Mutants of a minibinder against a serine/threonine protein kinase

The starting design was an 82-residue minibinder whose three helices lay along a long helical stretch of its target, a non-specific serine/threonine protein kinase from Euteleostomi. All structures and binding effects described here were computed rather than measured.

Target sequence: MRTTGMALFKQQNVEDFYDIGEELGSGQFAVVKRCVEKSTGTEYAAKFIKKRQSRSSRRGVRKEEIEREVRILQELQHPNVISLHDVYESRTDVVLILELVSGGELFDFLAQKETLSEEEATQFIKQVLDGVQYLHSKRIAHFDLKPENIMLLDRNIPLPRIKLIDFGLAHKIEAGTEFKNIFGTPEFVAPEIVNYEPLGLEADMWSIGVITYILLSGASPFLGDSKQETLGNISGVSYQFDEEFFNNTSELAKSFIRQLLEKDTRKRMTIHDALNHPWIKPVNPRQAMVKRLSVVNLENFKRQYARRRWKFSIRIVSLCNHFTRIMKKNQKMRLEDGRDCESDQEEEVVKRRPRSRKRSSTS

Starting binder: SPHYITGAELKEILLREVRFMRAIGVSDDDIMEIAREHRAEYLQIIDDLMAEADEEVRAEAQQEEDEAIEVFDAIEDFIRNN

Backbone model:
Amino acid sequence: MRTTGMALFKQQNVEDFYDIGEELGSGQFAVVKRCVEKSTGTEYAAKFIKKRQSRSSRRGVRKEEIEREVRILQELQHPNVISLHDVYESRTDVVLILELVSGGELFDFLAQKETLSEEEATQFIKQVLDGVQYLHSKRIAHFDLKPENIMLLDRNIPLPRIKLIDFGLAHKIEAGTEFKNIFGTPEFVAPEIVNYEPLGLEADMWSIGVITYILLSGASPFLGDSKQETLGNISGVSYQFDEEFFNNTSELAKSFIRQLLEKDTRKRMTIHDALNHPWIKPVNPRQAMVKRLSVVNLENFKRQYARRRWKFSIRIVSLCNHFTRIMKKNQKMRLEDGRDCESDQEEEVVKRRPRSRKRSSTS
Amino acid sequence: SPHYITGAELKEILLREVRFMRAIGVSDDDIMEIAREHRAEYLQIIDDLMAEADEEVRAEAQQEEDEAIEVFDAIEDFIRNN
Repeated sequence: MRTTGMALFKQQNVEDFYDIGEELGSGQFAVVKRCVEKSTGTEYAAKFIKKRQSRSSRRGVRKEEIEREVRILQELQHPNVISLHDVYESRTDVVLILELVSGGELFDFLAQKETLSEEEATQFIKQVLDGVQYLHSKRIAHFDLKPENIMLLDRNIPLPRIKLIDFGLAHKIEAGTEFKNIFGTPEFVAPEIVNYEPLGLEADMWSIGVITYILLSGASPFLGDSKQETLGNISGVSYQFDEEFFNNTSELAKSFIRQLLEKDTRKRMTIHDALNHPWIKPVNPRQAMVKRLSVVNLENFKRQYARRRWKFSIRIVSLCNHFTRIMKKNQKMRLEDGRDCESDQEEEVVKRRPRSRKRSSTS
Repeated sequence: SPHYITGAELKEILLREVRFMRAIGVSDDDIMEIAREHRAEYLQIIDDLMAEADEEVRAEAQQEEDEAIEVFDAIEDFIRNN
């Protein structure tokens, strides 16, 4: 390792420099906590990533993957992208000190509005595109764009600033290299990911198409009753603009979505194309007026968002209770048999909060 | 770390979701539909667990199912009557 013991990863105890506070979210191998830098009083988010201790272990994240995330984050300085402040390392963890993004998820903010025009919607989508333009200008693919990774810096203003977070799957895409085997969240992944084909920046553009479709209608274009059905729908590009959900949606909006949900990566809109599409950048007053007069199907959006929240809550409850039963049984068997038991911490995947285990200022 | 979520805690979680849905303007008819869909899903998850569990785990899962039924009944009553 070229940079071990250098400025990249500090070997000191993070708690000597930061007061660690409440948990903000968790994932399979990471926990995010609020923290305060002692020397400045500034608040940050501390992402604790559990390191994999051996090559054969399935517990923790490989050091190389953590280093990739850090190297990518260190390149990033943009109003719509999370920033990295510092990095600490211990024997068991790497701790990323990240910009604190406290305004919650964009979709939660939108669910609380009474009305939403396409003009207002494009103001938010434009910020997502600006963040992605910055990433793609550096040849960085995010590979996990989804509503949970679109956060607000501060929700107390009419047009809050969006921050793209969670760069755990992000990769720099270099010419002449074939890249495969990244699999994000099934609902949002492009067909080339489903089919294990070579990957590029184009995968992010598909995900933006899915996000836009959900924002305008509340409906998810490919989501089926199972993971397999969802992946099949993606691979077949099996979606439509059902009149029930899209009856007030402009043709410009549908054109934007259609050109992003294109299976052929050579024909799919690039980030440059998306930023210049008339839905984002009207070329005459008539197009601008259509956007002001067209409204998002916020009624269905609220209903579907509520359904997702409830489903997430009950799945977290069932997971917690299942894991607790397993731990209780393993502990009881140890006492009766006198044998040592392995740790089951590889299966800790979700913080027991009702909203999202990835809700944080982290990448 | 995870802990066992009691019926009382589950009820509070689900009441919070009902109040959230009302606050953002979801109709009570839609809230009831959502509650019934997820009741069925939650009970199916427990049933699947019981099908593969030994007798001790199965007895605990049955107790969880009995508590969950009572909680979902109370939530549906809340939606209907409040």

Residues numbered above 100 here belong to the target, and the rest to the binder. L14, V18, M21, I34, A35 and H38 surrounded the target's W310, while I5, L10 and Y42 covered V317. Acidic side chains paired with arginines and lysines from R303 to K332. Each mutant was compared with the parent sequence, meaning the best design up to that point.

In the H38→W, I45→H mutant, predicted recognition of the target was far poorer than in the parent sequence. H38, on the second helix, had rested against R307, W310, K311 and I314, whereas tryptophan reached only W310. H45 settled against S318, but the binder shifted, and I34 and A35 lost W310. The bulky indole may have disrupted this cluster, although neither mutation was tested alone.

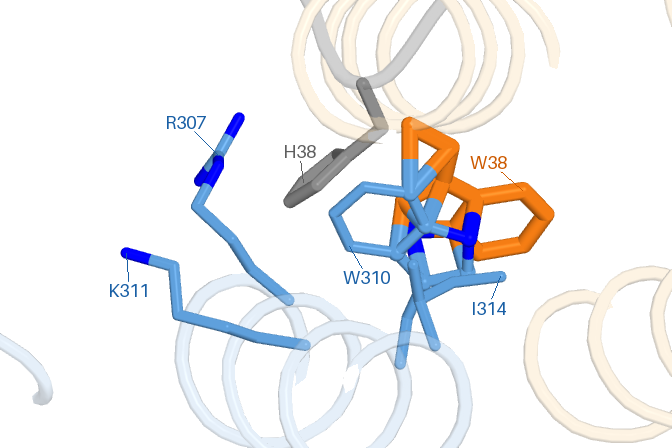
H38→W with target R307, W310, K311 and I314, showing the old side chain in gray, the new one in orange and target residues in blue. Only one of the repeated predictions is pictured each time, with dashes for its possible hydrogen bonds; only those that persist from model to model count as bonds in the text.

The S1→A mutant showed essentially unchanged predicted binding. The N-terminal serine had only grazed R352, and alanine found no lasting partner, so there was probably little to lose.

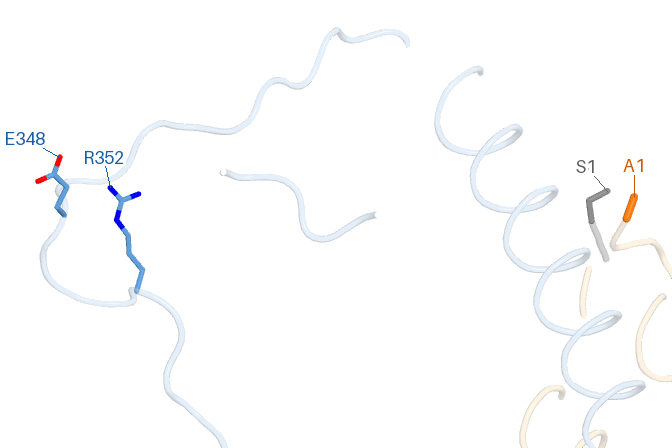
S1→A with target E348 and R352.

The L49→E mutant outperformed the parent sequence in modelled binding. Leucine, late in the second helix, had simply leaned on H322. Glutamate kept that contact, hydrogen-bonded to H322 and formed a salt bridge with R325. E60 and A61 also closed against R325, while Y4 lost its backbone hydrogen bond to T324. A carboxylate seemed to suit this polar, basic patch better than a hydrocarbon, and E49 was carried forward.

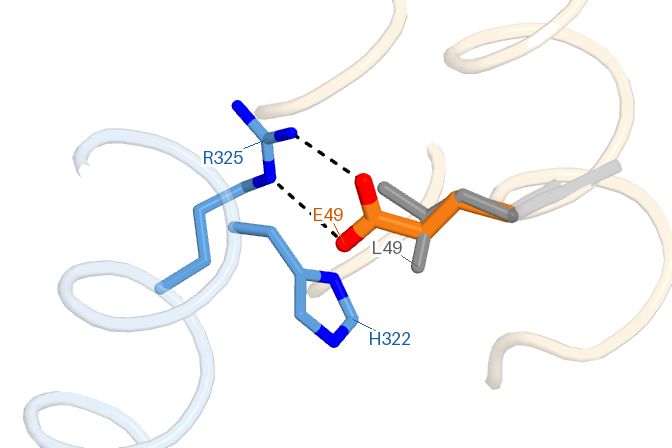
L49→E with target H322 and R325.

For Y4→L, the computed comparison with the parent sequence came out worse. Tyrosine, in the N-terminal loop, had lain against N321, and leucine touched both N321 and T324, which did not explain the decline. Elsewhere, however, P2 lost F323, E49 no longer packed against H322, and A61 left R325. The ring may have helped seat these parts of the binder, and Y4 stayed.

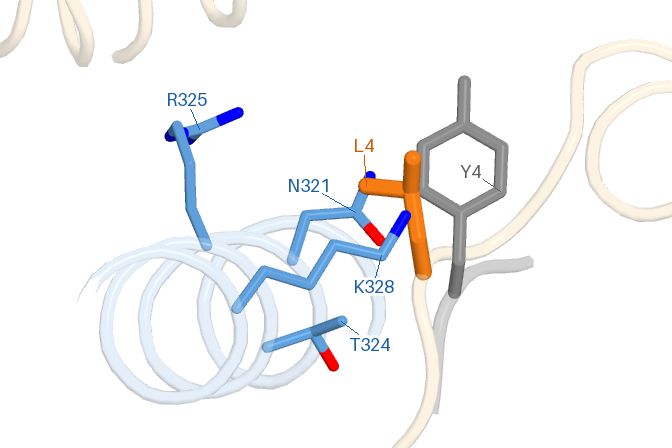
Y4→L with target N321, T324, R325 and K328.

Set against the parent sequence, the E56→R mutant was about equal in predicted binding. On the third helix, a salt bridge to K332 gave way to neighbouring positive charges, and the D54–K329 and E60–K328 bridges also disappeared, while V57 gained contact with R325. This tolerance suggested that the outlying ion pairs contributed little. The mutation was not kept.

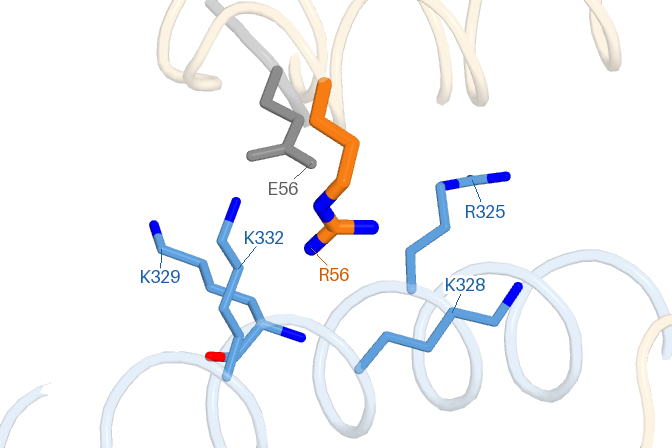
E56→R with target R325, K328, K329 and K332.

In the E60→P mutant, the modelled association was about as strong as in the parent sequence. Proline preserved the contact with R325 but gave up the salt bridge to K328. Although proline usually strains a helix, no clear penalty appeared at this third-helix site.

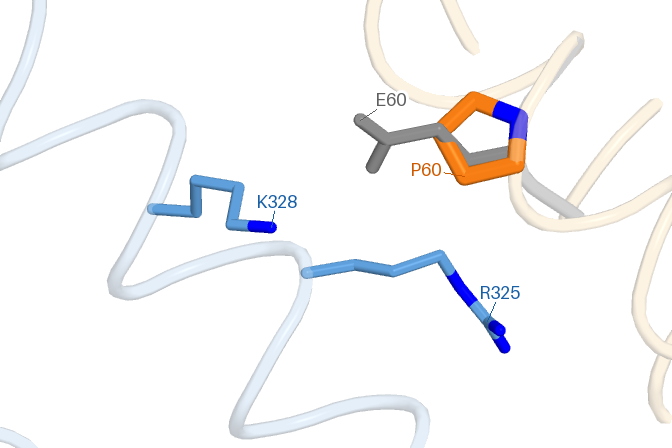
E60→P with target R325 and K328.

With E37→D and E60→D together, predicted recognition roughly equalled that of the parent sequence. Each side chain was a methylene shorter, yet D37 on the second helix still paired with R307, and D60 still met R325 and paired with K328. The target's long, flexible side chains presumably made up the distance.

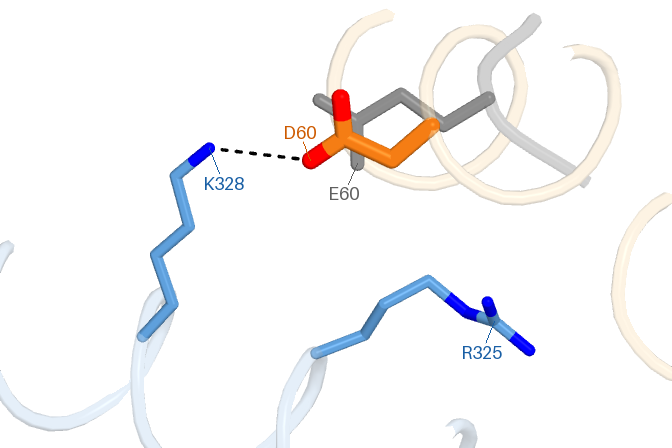
E60→D with target R325 and K328.

The A35→S mutant showed no real change in computed binding. Serine sat against W310 as alanine had, and farther along the second helix H38 gained a hydrogen bond to the R307 backbone. Either small side chain apparently fitted beside the indole.

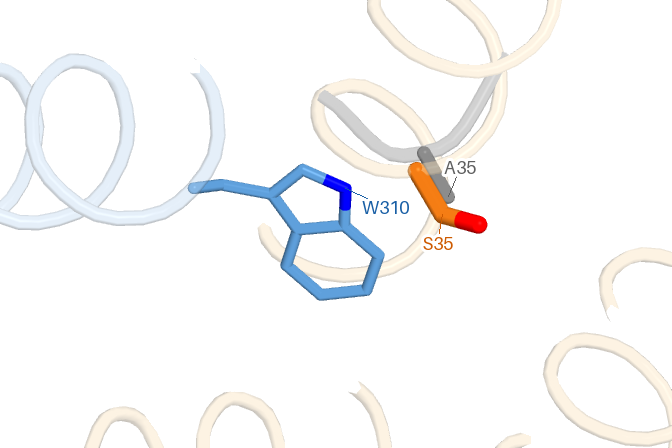
A35→S with target W310.

Predicted binding of the I45→L, E60→A mutant paralleled that of the parent sequence. Isoleucine had only brushed S318, and leucine was similarly marginal beside R315 and S318. A60 retained contact with R325 without the K328 salt bridge, again suggesting that the bridge was dispensable. The parent sequence still carried only L49→E.

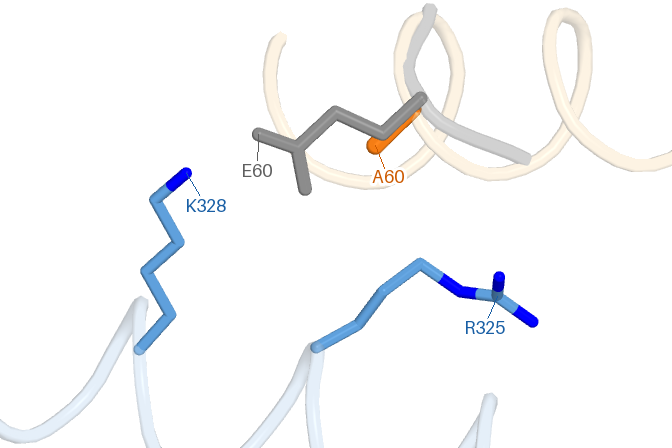
E60→A with target R325 and K328.

For F20→Y, the computed comparison with the parent sequence came out better. Phenylalanine, on the first helix, had nestled against Y305 and R309. Tyrosine held both and also reached D108, on another target helix, forming a hydrogen bond. The hydroxyl probably helped by adding a polar partner without sacrificing the ring's packing. Y20 was carried forward.

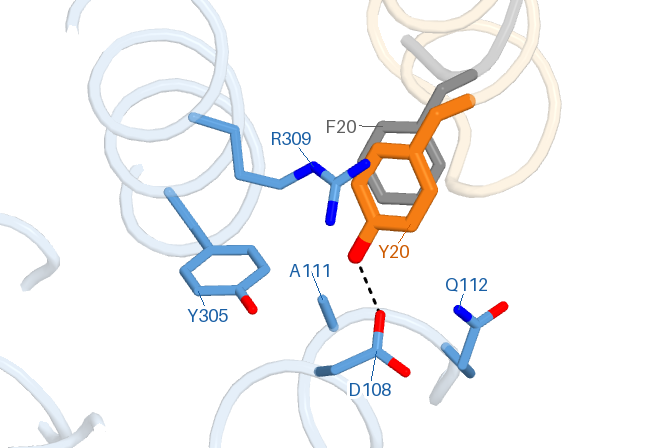
F20→Y with target D108, A111, Q112, Y305 and R309.

When the I34→E, V57→W mutant was set against the parent sequence, its predicted binding was inferior. I34, on the second helix, had contacted R307 and W310. Glutamate formed salt bridges with R303 and R307 but let go of W310. On the third helix, tryptophan spread across R325, K328 and K329, where valine had hardly reached. Meanwhile V26 lost K302 and E60 lost R325. Reduced nonpolar cover on W310 may have outweighed the new contacts, but the two mutations could not be separated, and both were dropped.

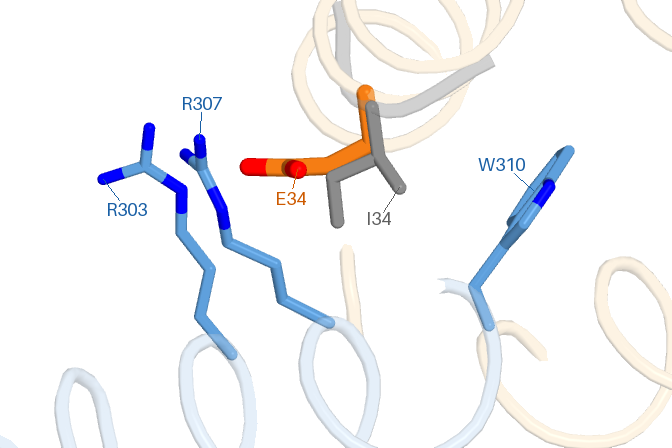
I34→E with target R303, R307 and W310.

In the P2→A mutant, the interaction was predicted to be about as strong as in the parent sequence. Proline had touched C320, and alanine touched F323 instead, so the N-terminal loop seemed to trade one small nonpolar contact for another.

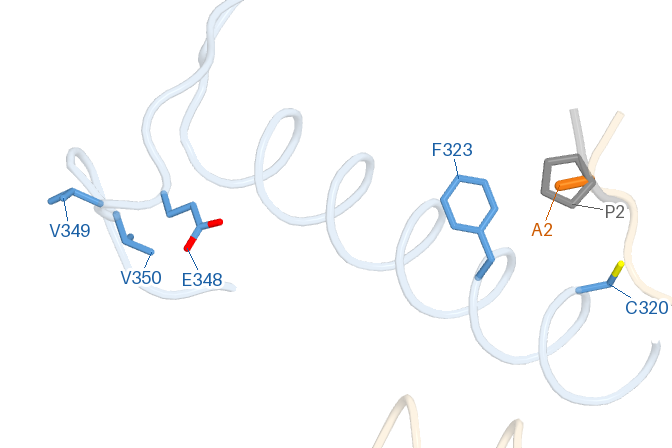
P2→A with target C320, F323, E348, V349 and V350.

With E60→Q, modelled recognition was on a par with that of the parent sequence. The neutral amide stayed against R325 and lost the K328 salt bridge, consistent with the tolerance of proline and alanine here. Both P2 and E60 remained in the parent sequence.

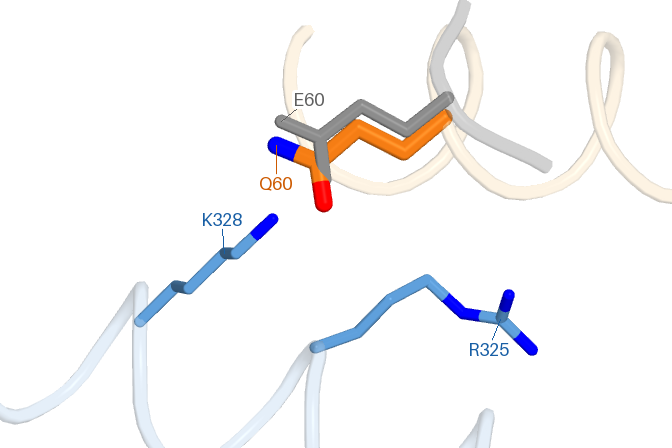
E60→Q with target R325 and K328.

The M21→S, H38→M mutant showed better predicted binding than the parent sequence. M21, on the first helix, had packed against A306 and W310, whereas serine hydrogen-bonded to W310. M38 kept histidine's contacts with W310, K311 and I314, though not R307. New packing appeared between V26 and R303, I34 and A306, and E41 and K311. A smaller residue at 21 and a flexible, nonpolar one at 38 may have let the helices fit more snugly around W310. Neither could be credited alone, and both were kept.

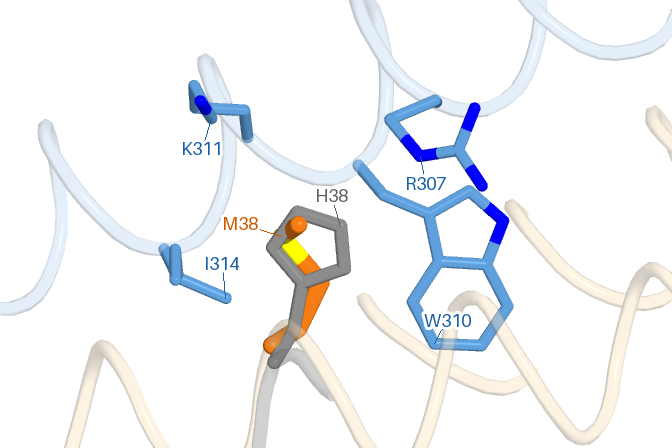
H38→M with target R307, W310, K311 and I314.

The best design combined F20→Y, M21→S, H38→M and L49→E. It had a confidently modelled interface and was predicted to bind far better than the starting design.

Final binder: SPHYITGAELKEILLREVRYSRAIGVSDDDIMEIAREMRAEYLQIIDDEMAEADEEVRAEAQQEEDEAIEVFDAIEDFIRNN

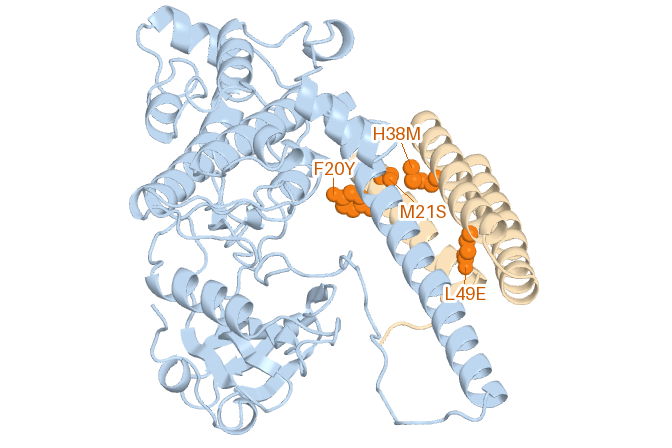
The whole final complex, with the target in pale blue, the binder in pale orange and side chains that differ from the start as orange spheres.

For this target, the predictions favored a mostly nonpolar cradle around W310, I314 and V317, built from I5, L10, L14, V18, I34, a small residue at 35, and Y42. Within it they preferred serine at 21 paired with methionine at 38. They also favored tyrosine at 20 to reach D108, glutamate at 49 to engage H322 and R325, and tyrosine over leucine at 4. E17, D30, E37, E41 and E64 complemented the basic target helix, although the need for their charges was not tested. Positions 1, 2, 56 and 60 tolerated the substitutions tried, as did 45 with leucine. The combinations to avoid were W38 with H45, and E34 with W57, both of which cost packing around the target's W310.